Biochemist: The target is the Mut7-C RNAse domain-containing protein from a Thermoproteota archaeon.

Target sequence: MRKLKFLVDAMLGHIARWLRVLGIDAMDYRQCGLDDEALLKCAKRSGRIVLTRDSDLYARARKLGVRAILLSTDDIVGALAELSKELGIPLEIDLSKTRCPMCNTPLKRKRSSEVRGIPDGVKRRFQFVYVCEGCGKVYWTGSHYDRMKETLERVRKRARQL

Starting minibinder: MTKEEARAEAAKKLEEIGLTPEQTEKIMRLADNIFSPDYMPLIGGDSPEAIKEAAQFIKDAAKKVGVPEELYQKVIDIMLEYKAAL

In silico complex, binder last:
């Protein structure tokens, strides 16, 4: 099965985070370098799709044989809908596949009672939490998770209209 | 103060410290996106961790668009002031 892998322009970090929550491998400047030359070398070396709104970067990627998407918007709802239409990215969160929004490492589900450094209230409310072993951050399905699902419903609606 | 007025004030401050109109618009677009309600709460929230991450995004964007390093903190301060006005 082909898996989509992205390399996301520094100006689109908000989209990279959403892709990771959706379970998609999305690298950015933190792994590849901030400037366009470093980004393109990294994309070519790794076979990643470059996401950008910069038409010059897009044109350079094409000349180098690097696959690229020139997004028409940087609004989160519009951009994710566009990517769904163009590439069929999933628009539903599958927690078994979610990646750390900060560092792109796949998350691991663990019992909250076995995880150090999280508030006791979280341990009482959530039997399971999601841990990034790359950066140590811990996530749980609180009210922010519910808001993300609401955002994704708007993305799905927008995508049906494209 | 409306969002439109707060945005115009922030853009004006960025240009007053020396950003070009192009640099200013790119920074303002990033700020709009990372401060949007559709952004994940950890970055768009008011927790110390979320504010630190927003500041890092703003700093990296300033570097990307060619803002001189001595202005990075001023850009961050202006953008966080903008967020507070929303």
């Amino acid at each position: 099965m082909r898996k989509l892998k992205f390399l996301v322009d520094a100006m689109l970090g908000h989209i990279a985070r959403w892709l990771r929550v959706l379970g998609i491998d999305a690298m950015d400047y933190r792994q590849c370098g901030l400037d366009d030359e470093a980004l393109l070398k990294c994309a070519k070396r790794s076979g990643r799709i470059v996401l950008t709104r910069d038409s010059d970067l897009y044109a350079r990627a094409r000349k180098l044989g690097v696959r690229a998407i020139l997004l028409s918007t940087d609004d989160i709802v519009g951009a994710l809908a566009e990517l769904s239409k163009e590439l069929g990215i999933p628009l539903e969160i599958d927690l078994s596949k979610t990646r750390c929004p900060m560092c792109n490492t796949p998350l691991k589900r663990k019992r909250s009672s076995e995880v150090r450094g999280i508030p006791d209230g979280v341990k009482r409310r959530f039997q399971f939490v999601y841990v990034c072993e790359g950066c140590g951050k811990v996530y749980w399905t609180g009210s922010h998770y519910d808001r993300m699902k609401e955002t994704l419903e708007r993305v799905r609606k927008r995508a049906r209209q494209l | 103060m409306t969002k439109e007025e707060a945005r115009a004030e922030a853009a004006k401050k960025l240009e007053e410290i020396g950003l070009t109109p192009e640099q200013t618009e790119k920074i303002m677009r990033l700020a709009d996106n990372i401060f949007s309600p559709d952004y994940m709460p950890l970055i768009g929230g008011d927790s110390p961790e979320a504010i630190k991450e927003a500041a890092q995004f703003i700093k990296d964007a300033a570097k990307k668009v060619g803002v001189p390093e001595e202005l990075y903190q001023k850009v961050i301060d202006i953008m966080l002031e903008y967020k507070a006005a929303l």

Structural biologist: All structures and outcomes here are computed predictions, untested by experiment.

Biochemist: Does Leu30Pro/Lys64Arg render the binder less effective?

Structural biologist: Yes, predicted binding is far worse. Binder Leu30 touches target Met11, and binder Lys64 forms salt bridges with target Asp9 and Asp36, but the variant cannot be placed reliably. Proline may disrupt the second helix, though neither substitution is isolated.

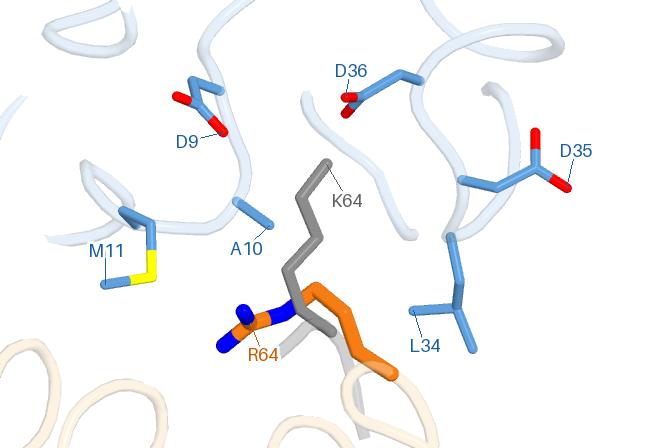
Lys64Arg near target Asp9 and Asp36, with the old side chain gray, the new orange and target residues blue. These views use one predicted model apiece and draw its polar contacts as dashes; the text follows the consensus of the predictions, so the two can differ.

Biochemist: Would Asn33Lys/Met40Glu/Ala61Val hurt the binder's grip?

Structural biologist: Yes, its modelled grip weakens greatly. The original residues meet target Asp74, Arg17 and Met11, respectively, the first through a hydrogen bond. No dependable complex emerges for the variant, leaving the cause unclear.

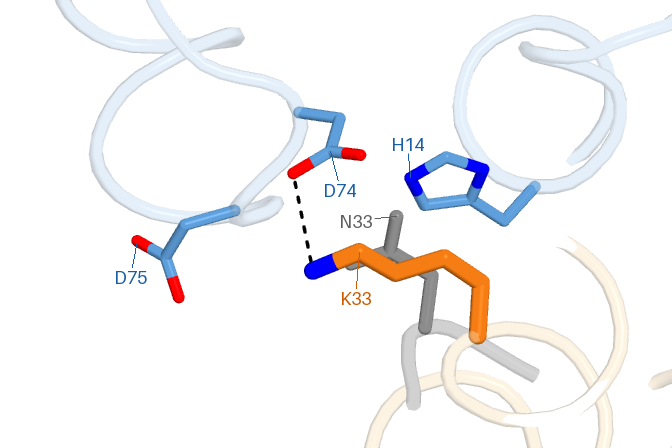
Asn33Lys beside target His14, Asp74 and Asp75.

Biochemist: Does Ile43Val make the binder stick better?

Structural biologist: No, predicted binding stays roughly level, so the starting design remains the running best. Isoleucine only grazes target Arg17 and valine makes no lasting contact, suggesting there is little to lose.

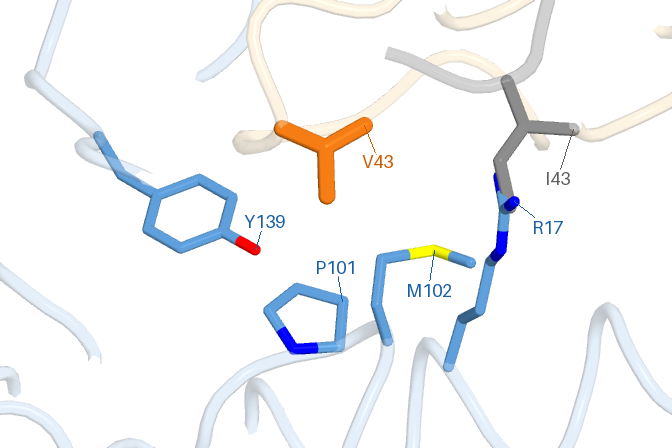
Ile43Val near target Arg17 and Tyr139, with the old binder superimposed on the new pose.

Biochemist: How does Pro41Glu affect the favorability of binding?

Structural biologist: It goes up in the prediction, and this becomes the running best. Proline, in the binder's third helix, only brushes target His144 and Arg147, whereas glutamate forms a salt bridge with that arginine. Both charge pairing and removing proline may help.

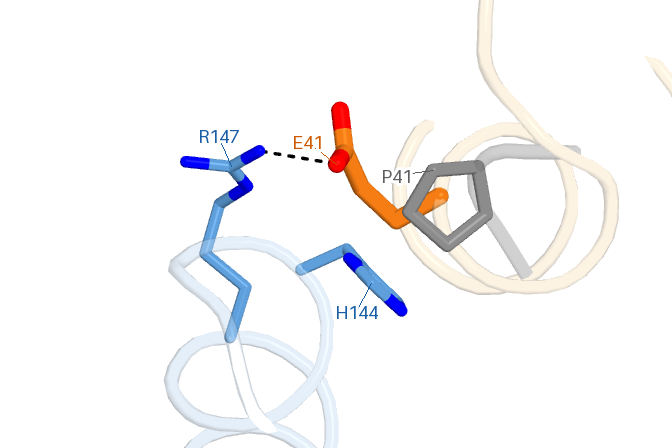
Pro41Glu with target His144 and Arg147.

Biochemist: Is binding gained or reduced with Lys26Met/Arg29Phe/Lys63Tyr?

Structural biologist: Sharply reduced, by prediction, with no trustworthy placement. Phenylalanine cannot reproduce binder Arg29's salt bridge to target Asp74. That may matter, but the lysines near target Met11 and Leu34 change too.

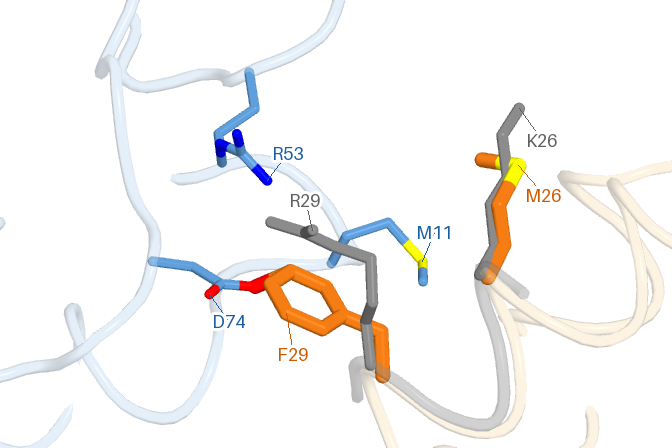
Arg29Phe and Lys26Met near target Met11, Arg53 and Asp74.

Biochemist: Following Asp38Glu/Phe57Leu/Lys63Val, how does the binder compare with the running best?

Structural biologist: It is predicted to bind better, and all three carry forward. Binder Glu38 preserves the salt bridge to target Arg154 and the backbone hydrogen bond with target Trp18. Binder Leu57 keeps target Arg17 but leaves Gly13 and His14, while binder Val63 still touches target Leu34. Binder Lys64 regains a salt bridge to target Asp9. No single substitution can take the credit.

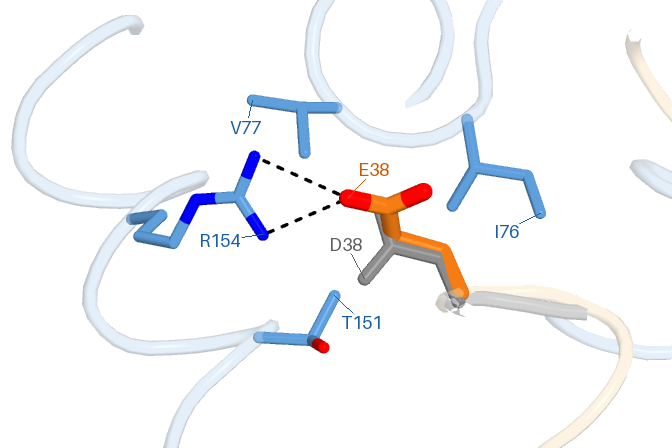
Asp38Glu among target Ile76, Thr151 and Arg154.

Biochemist: Does Glu53Phe make the binder less effective?

Structural biologist: Yes, much less, in the model. This fourth-helix glutamate pairs with target Arg17 and Arg30. Phenylalanine touches target Arg30 and Met102 but forfeits both salt bridges, suggesting this basic patch prefers an acid.

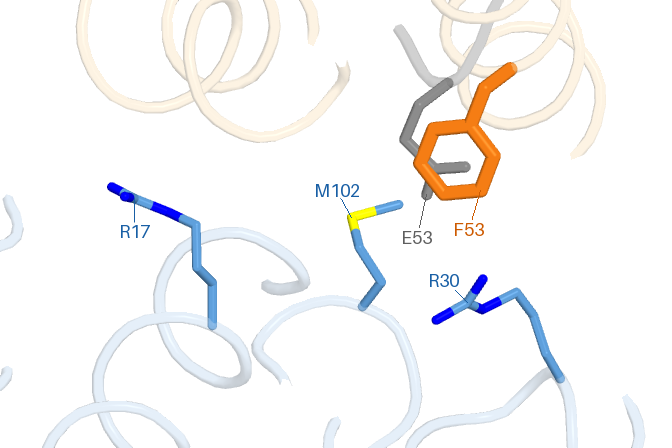
Glu53Phe with target Arg17, Arg30 and Met102.

Biochemist: Would Glu41Ile loosen the binder's hold?

Structural biologist: Yes, weaker binding is expected. In the running best, the glutamate now lies against target Trp18, Arg147 and Met148, hydrogen-bonding to Thr151 and, through backbone, His144. Isoleucine retains only the Arg147 and Met148 contacts; a branched hydrophobe may fit this partly polar site poorly.

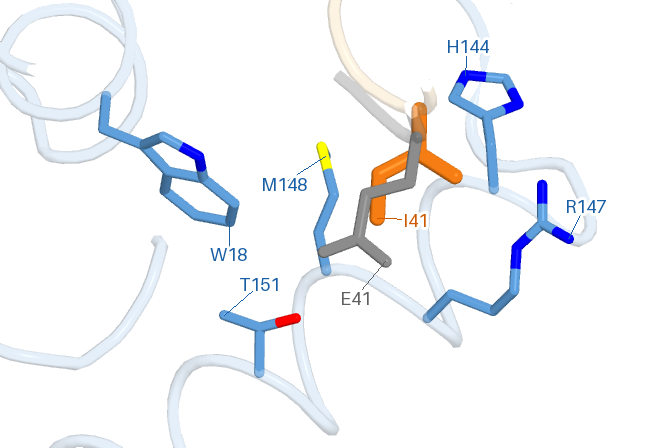
Glu41Ile near target Arg147, Met148 and Thr151.

Biochemist: Does Val63Tyr help the binder stick?

Structural biologist: No, computed binding is about the same, and valine stays. Both side chains rest on target Leu34. This tolerance suggests that tyrosine here is not what undermines the earlier Lys26Met/Arg29Phe/Lys63Tyr variant.

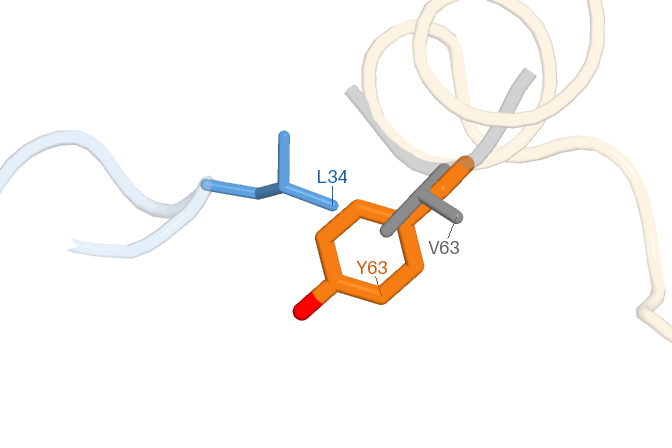
Val63Tyr beside target Leu34.

Biochemist: What does Leu30Val/Ala54Ile do to the favorability of binding?

Structural biologist: It rises in the model, giving a new running best. Binder Val30 keeps leucine's contact with target Met11, which binder Lys26 now also reaches. Binder position 54 has no persistent target contact before or after, so isoleucine might act through the binder's own packing. Their contributions cannot be separated.

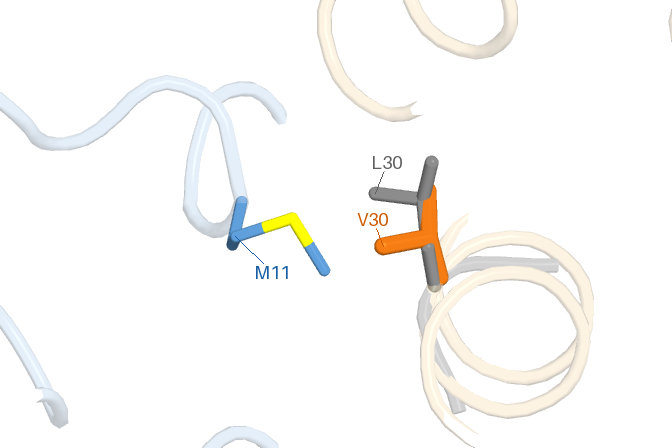
Leu30Val beside target Met11.

Biochemist: Is binding gained or reduced with Glu41Asp/Leu42Glu/Leu57Asn?

Structural biologist: Predicted binding is greatly reduced. Binder Asp41 pairs with target Arg147 but loses glutamate's hydrogen bonds. Binder Leu42 nestles among target Arg17, Trp18, Val21, Pro101 and Met148; glutamate there pairs with Arg17 but loses Val21, and its charge is probably costly in such greasy surroundings. Binder Asn57 trades target Gly13 for a hydrogen bond to Arg30. Any of these could contribute.

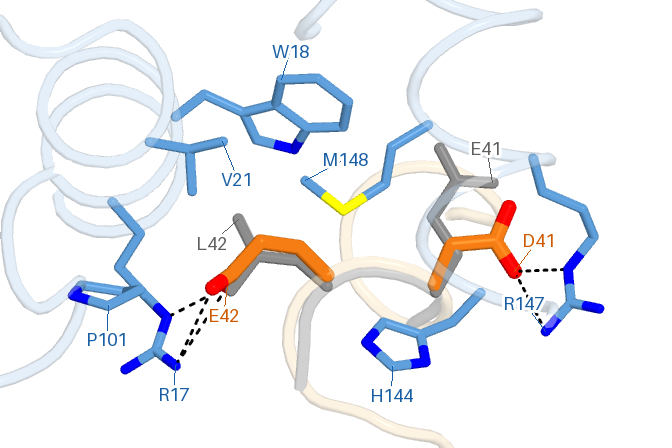
Leu42Glu and Glu41Asp among target Arg17, Trp18, Val21 and Arg147.

Biochemist: How does Glu41Tyr compare with the running best?

Structural biologist: It is expected to bind far worse. Of glutamate's target partners, tyrosine keeps only Arg147, and the hydrogen bonds disappear. As with isoleucine, a bulky, largely nonpolar side chain seems unsuitable.

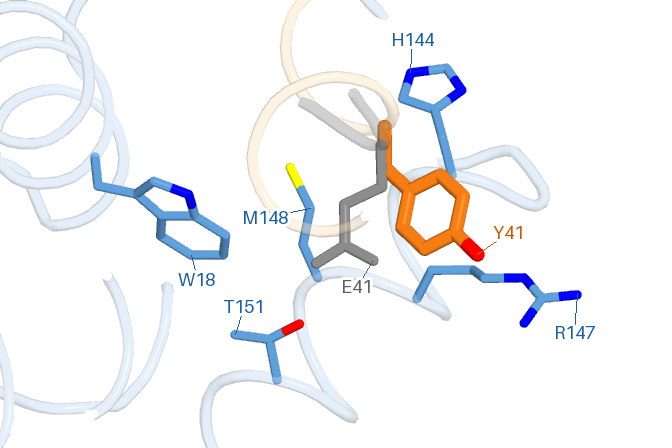
Glu41Tyr near target His144, Arg147 and Thr151.

Biochemist: Does Asp60Arg render the binder less effective?

Structural biologist: Yes, drastically so in the prediction, which yields no reliable bound arrangement. The aspartate forms a salt bridge with target Arg30, so reversing its charge plausibly turns attraction into repulsion.

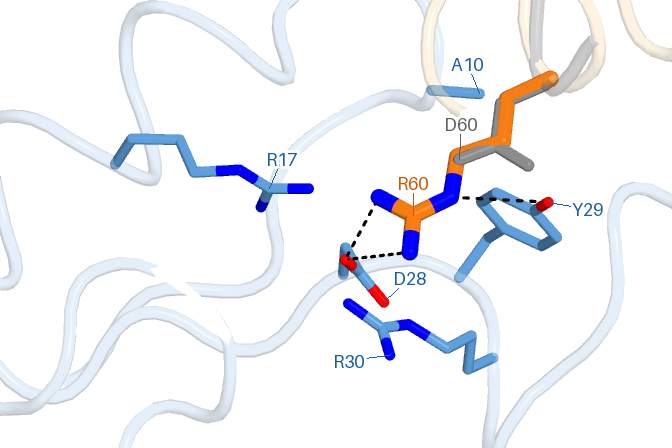
Asp60Arg near target Tyr29 and Arg30.

Biochemist: Would Tyr39Phe hurt the binder's grip?

Structural biologist: No, the modelled grip improves, and phenylalanine is kept. Both rings sit against target His14, Arg17 and Ile76, so the hydroxyl appears dispensable. Elsewhere, binder Lys64 gains a salt bridge to target Asp54, but the local contacts do not explain the improvement.

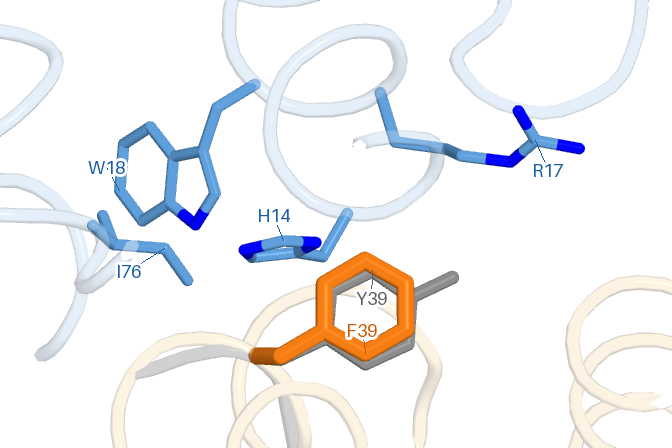
Tyr39Phe among target His14, Arg17 and Ile76.

Biochemist: Does Glu38Asp/Glu41Ala make the binder stick better?

Structural biologist: No, predicted binding holds about steady, and both glutamates stay. Binder Asp38 keeps the salt bridge to target Arg154 and adds a hydrogen bond to target Thr151. Binder Ala41 gives up target Arg147, Met148 and Thr151 for a backbone hydrogen bond with His144. Either a small residue is tolerated there or the aspartate compensates.

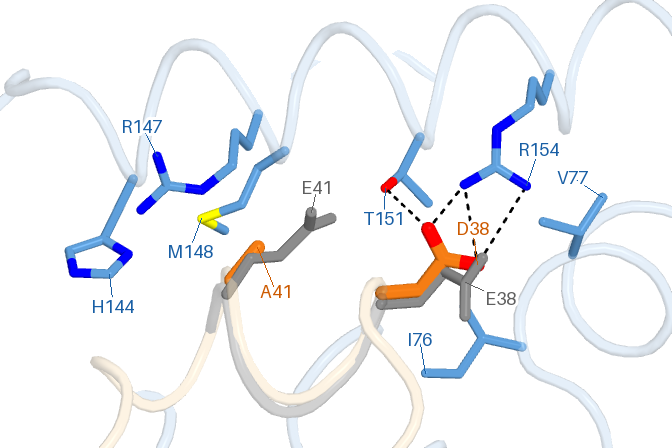
Glu38Asp and Glu41Ala with target His144, Thr151 and Arg154.

Biochemist: How is the favorability of binding affected by Glu41Asp/Gln56Arg/Leu57Arg?

Structural biologist: It falls steeply in the model. Binder Asp41 pairs with target Arg147 but loses the Thr151 hydrogen bond. Binder Arg56 still touches target Arg30, now with a like charge, while binder Arg57 replaces leucine's packing with positive charge near target Arg17, Arg20 and Arg30. Repulsion is a likely cause, though no substitution is isolated.

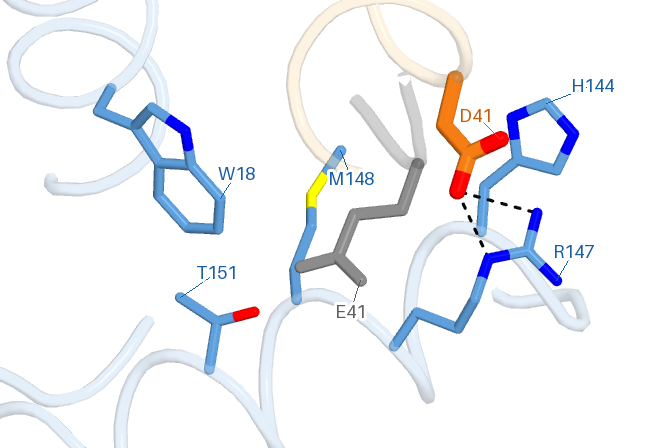
Glu41Asp near target His144, Arg147 and Thr151.

Biochemist: Which design is best overall?

Structural biologist: The one carrying Leu30Val/Asp38Glu/Tyr39Phe/Pro41Glu/Ala54Ile/Phe57Leu/Lys63Val. It is predicted to bind far better than the start, with a confidently modelled interface.

Final sequence: MTKEEARAEAAKKLEEIGLTPEQTEKIMRVADNIFSPEFMELIGGDSPEAIKEIAQLIKDAAVKVGVPEELYQKVIDIMLEYKAAL

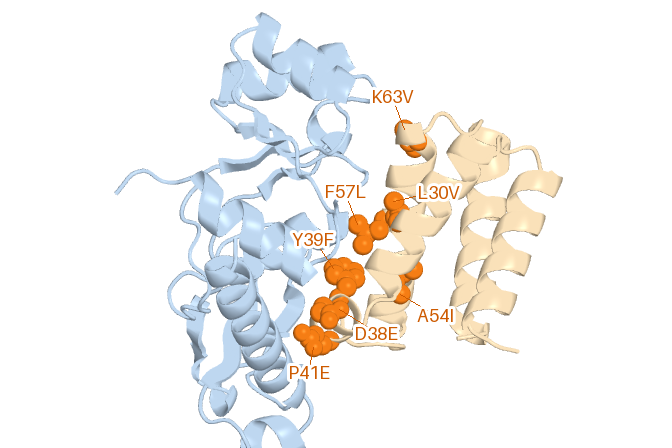
The whole final complex, with the target pale blue, the binder pale orange and side chains differing from the start as orange spheres.

Biochemist: What does this target want from a binder?

Structural biologist: The predictions favor acids facing its arginines: binder Glu38 at target Arg154, Glu53 at target Arg17, Asp60 at target Arg30, and Glu41 beside target Arg147 and Thr151. Opposite the target's acids, the favored design retains Arg29 and Asn33 at target Asp74, and Lys64 at target Asp9, Asp36 and Asp54, although these are never varied alone.

Hydrophobic side chains supply much of the packing: binder Val30 on target Met11, Phe39 against target His14 and Ile76, Leu42 in the patch around target Trp18, and Leu57 by target Gly13 and Arg17. Binder position 63 appears permissive.

Within the binder, the predictions disfavor bulky hydrophobes at 41, phenylalanine at 53 and charge reversal at 60. Less certainly, because the evidence comes from combined substitutions, they also argue against proline at 30, an acid at 42 and arginines at 56 and 57.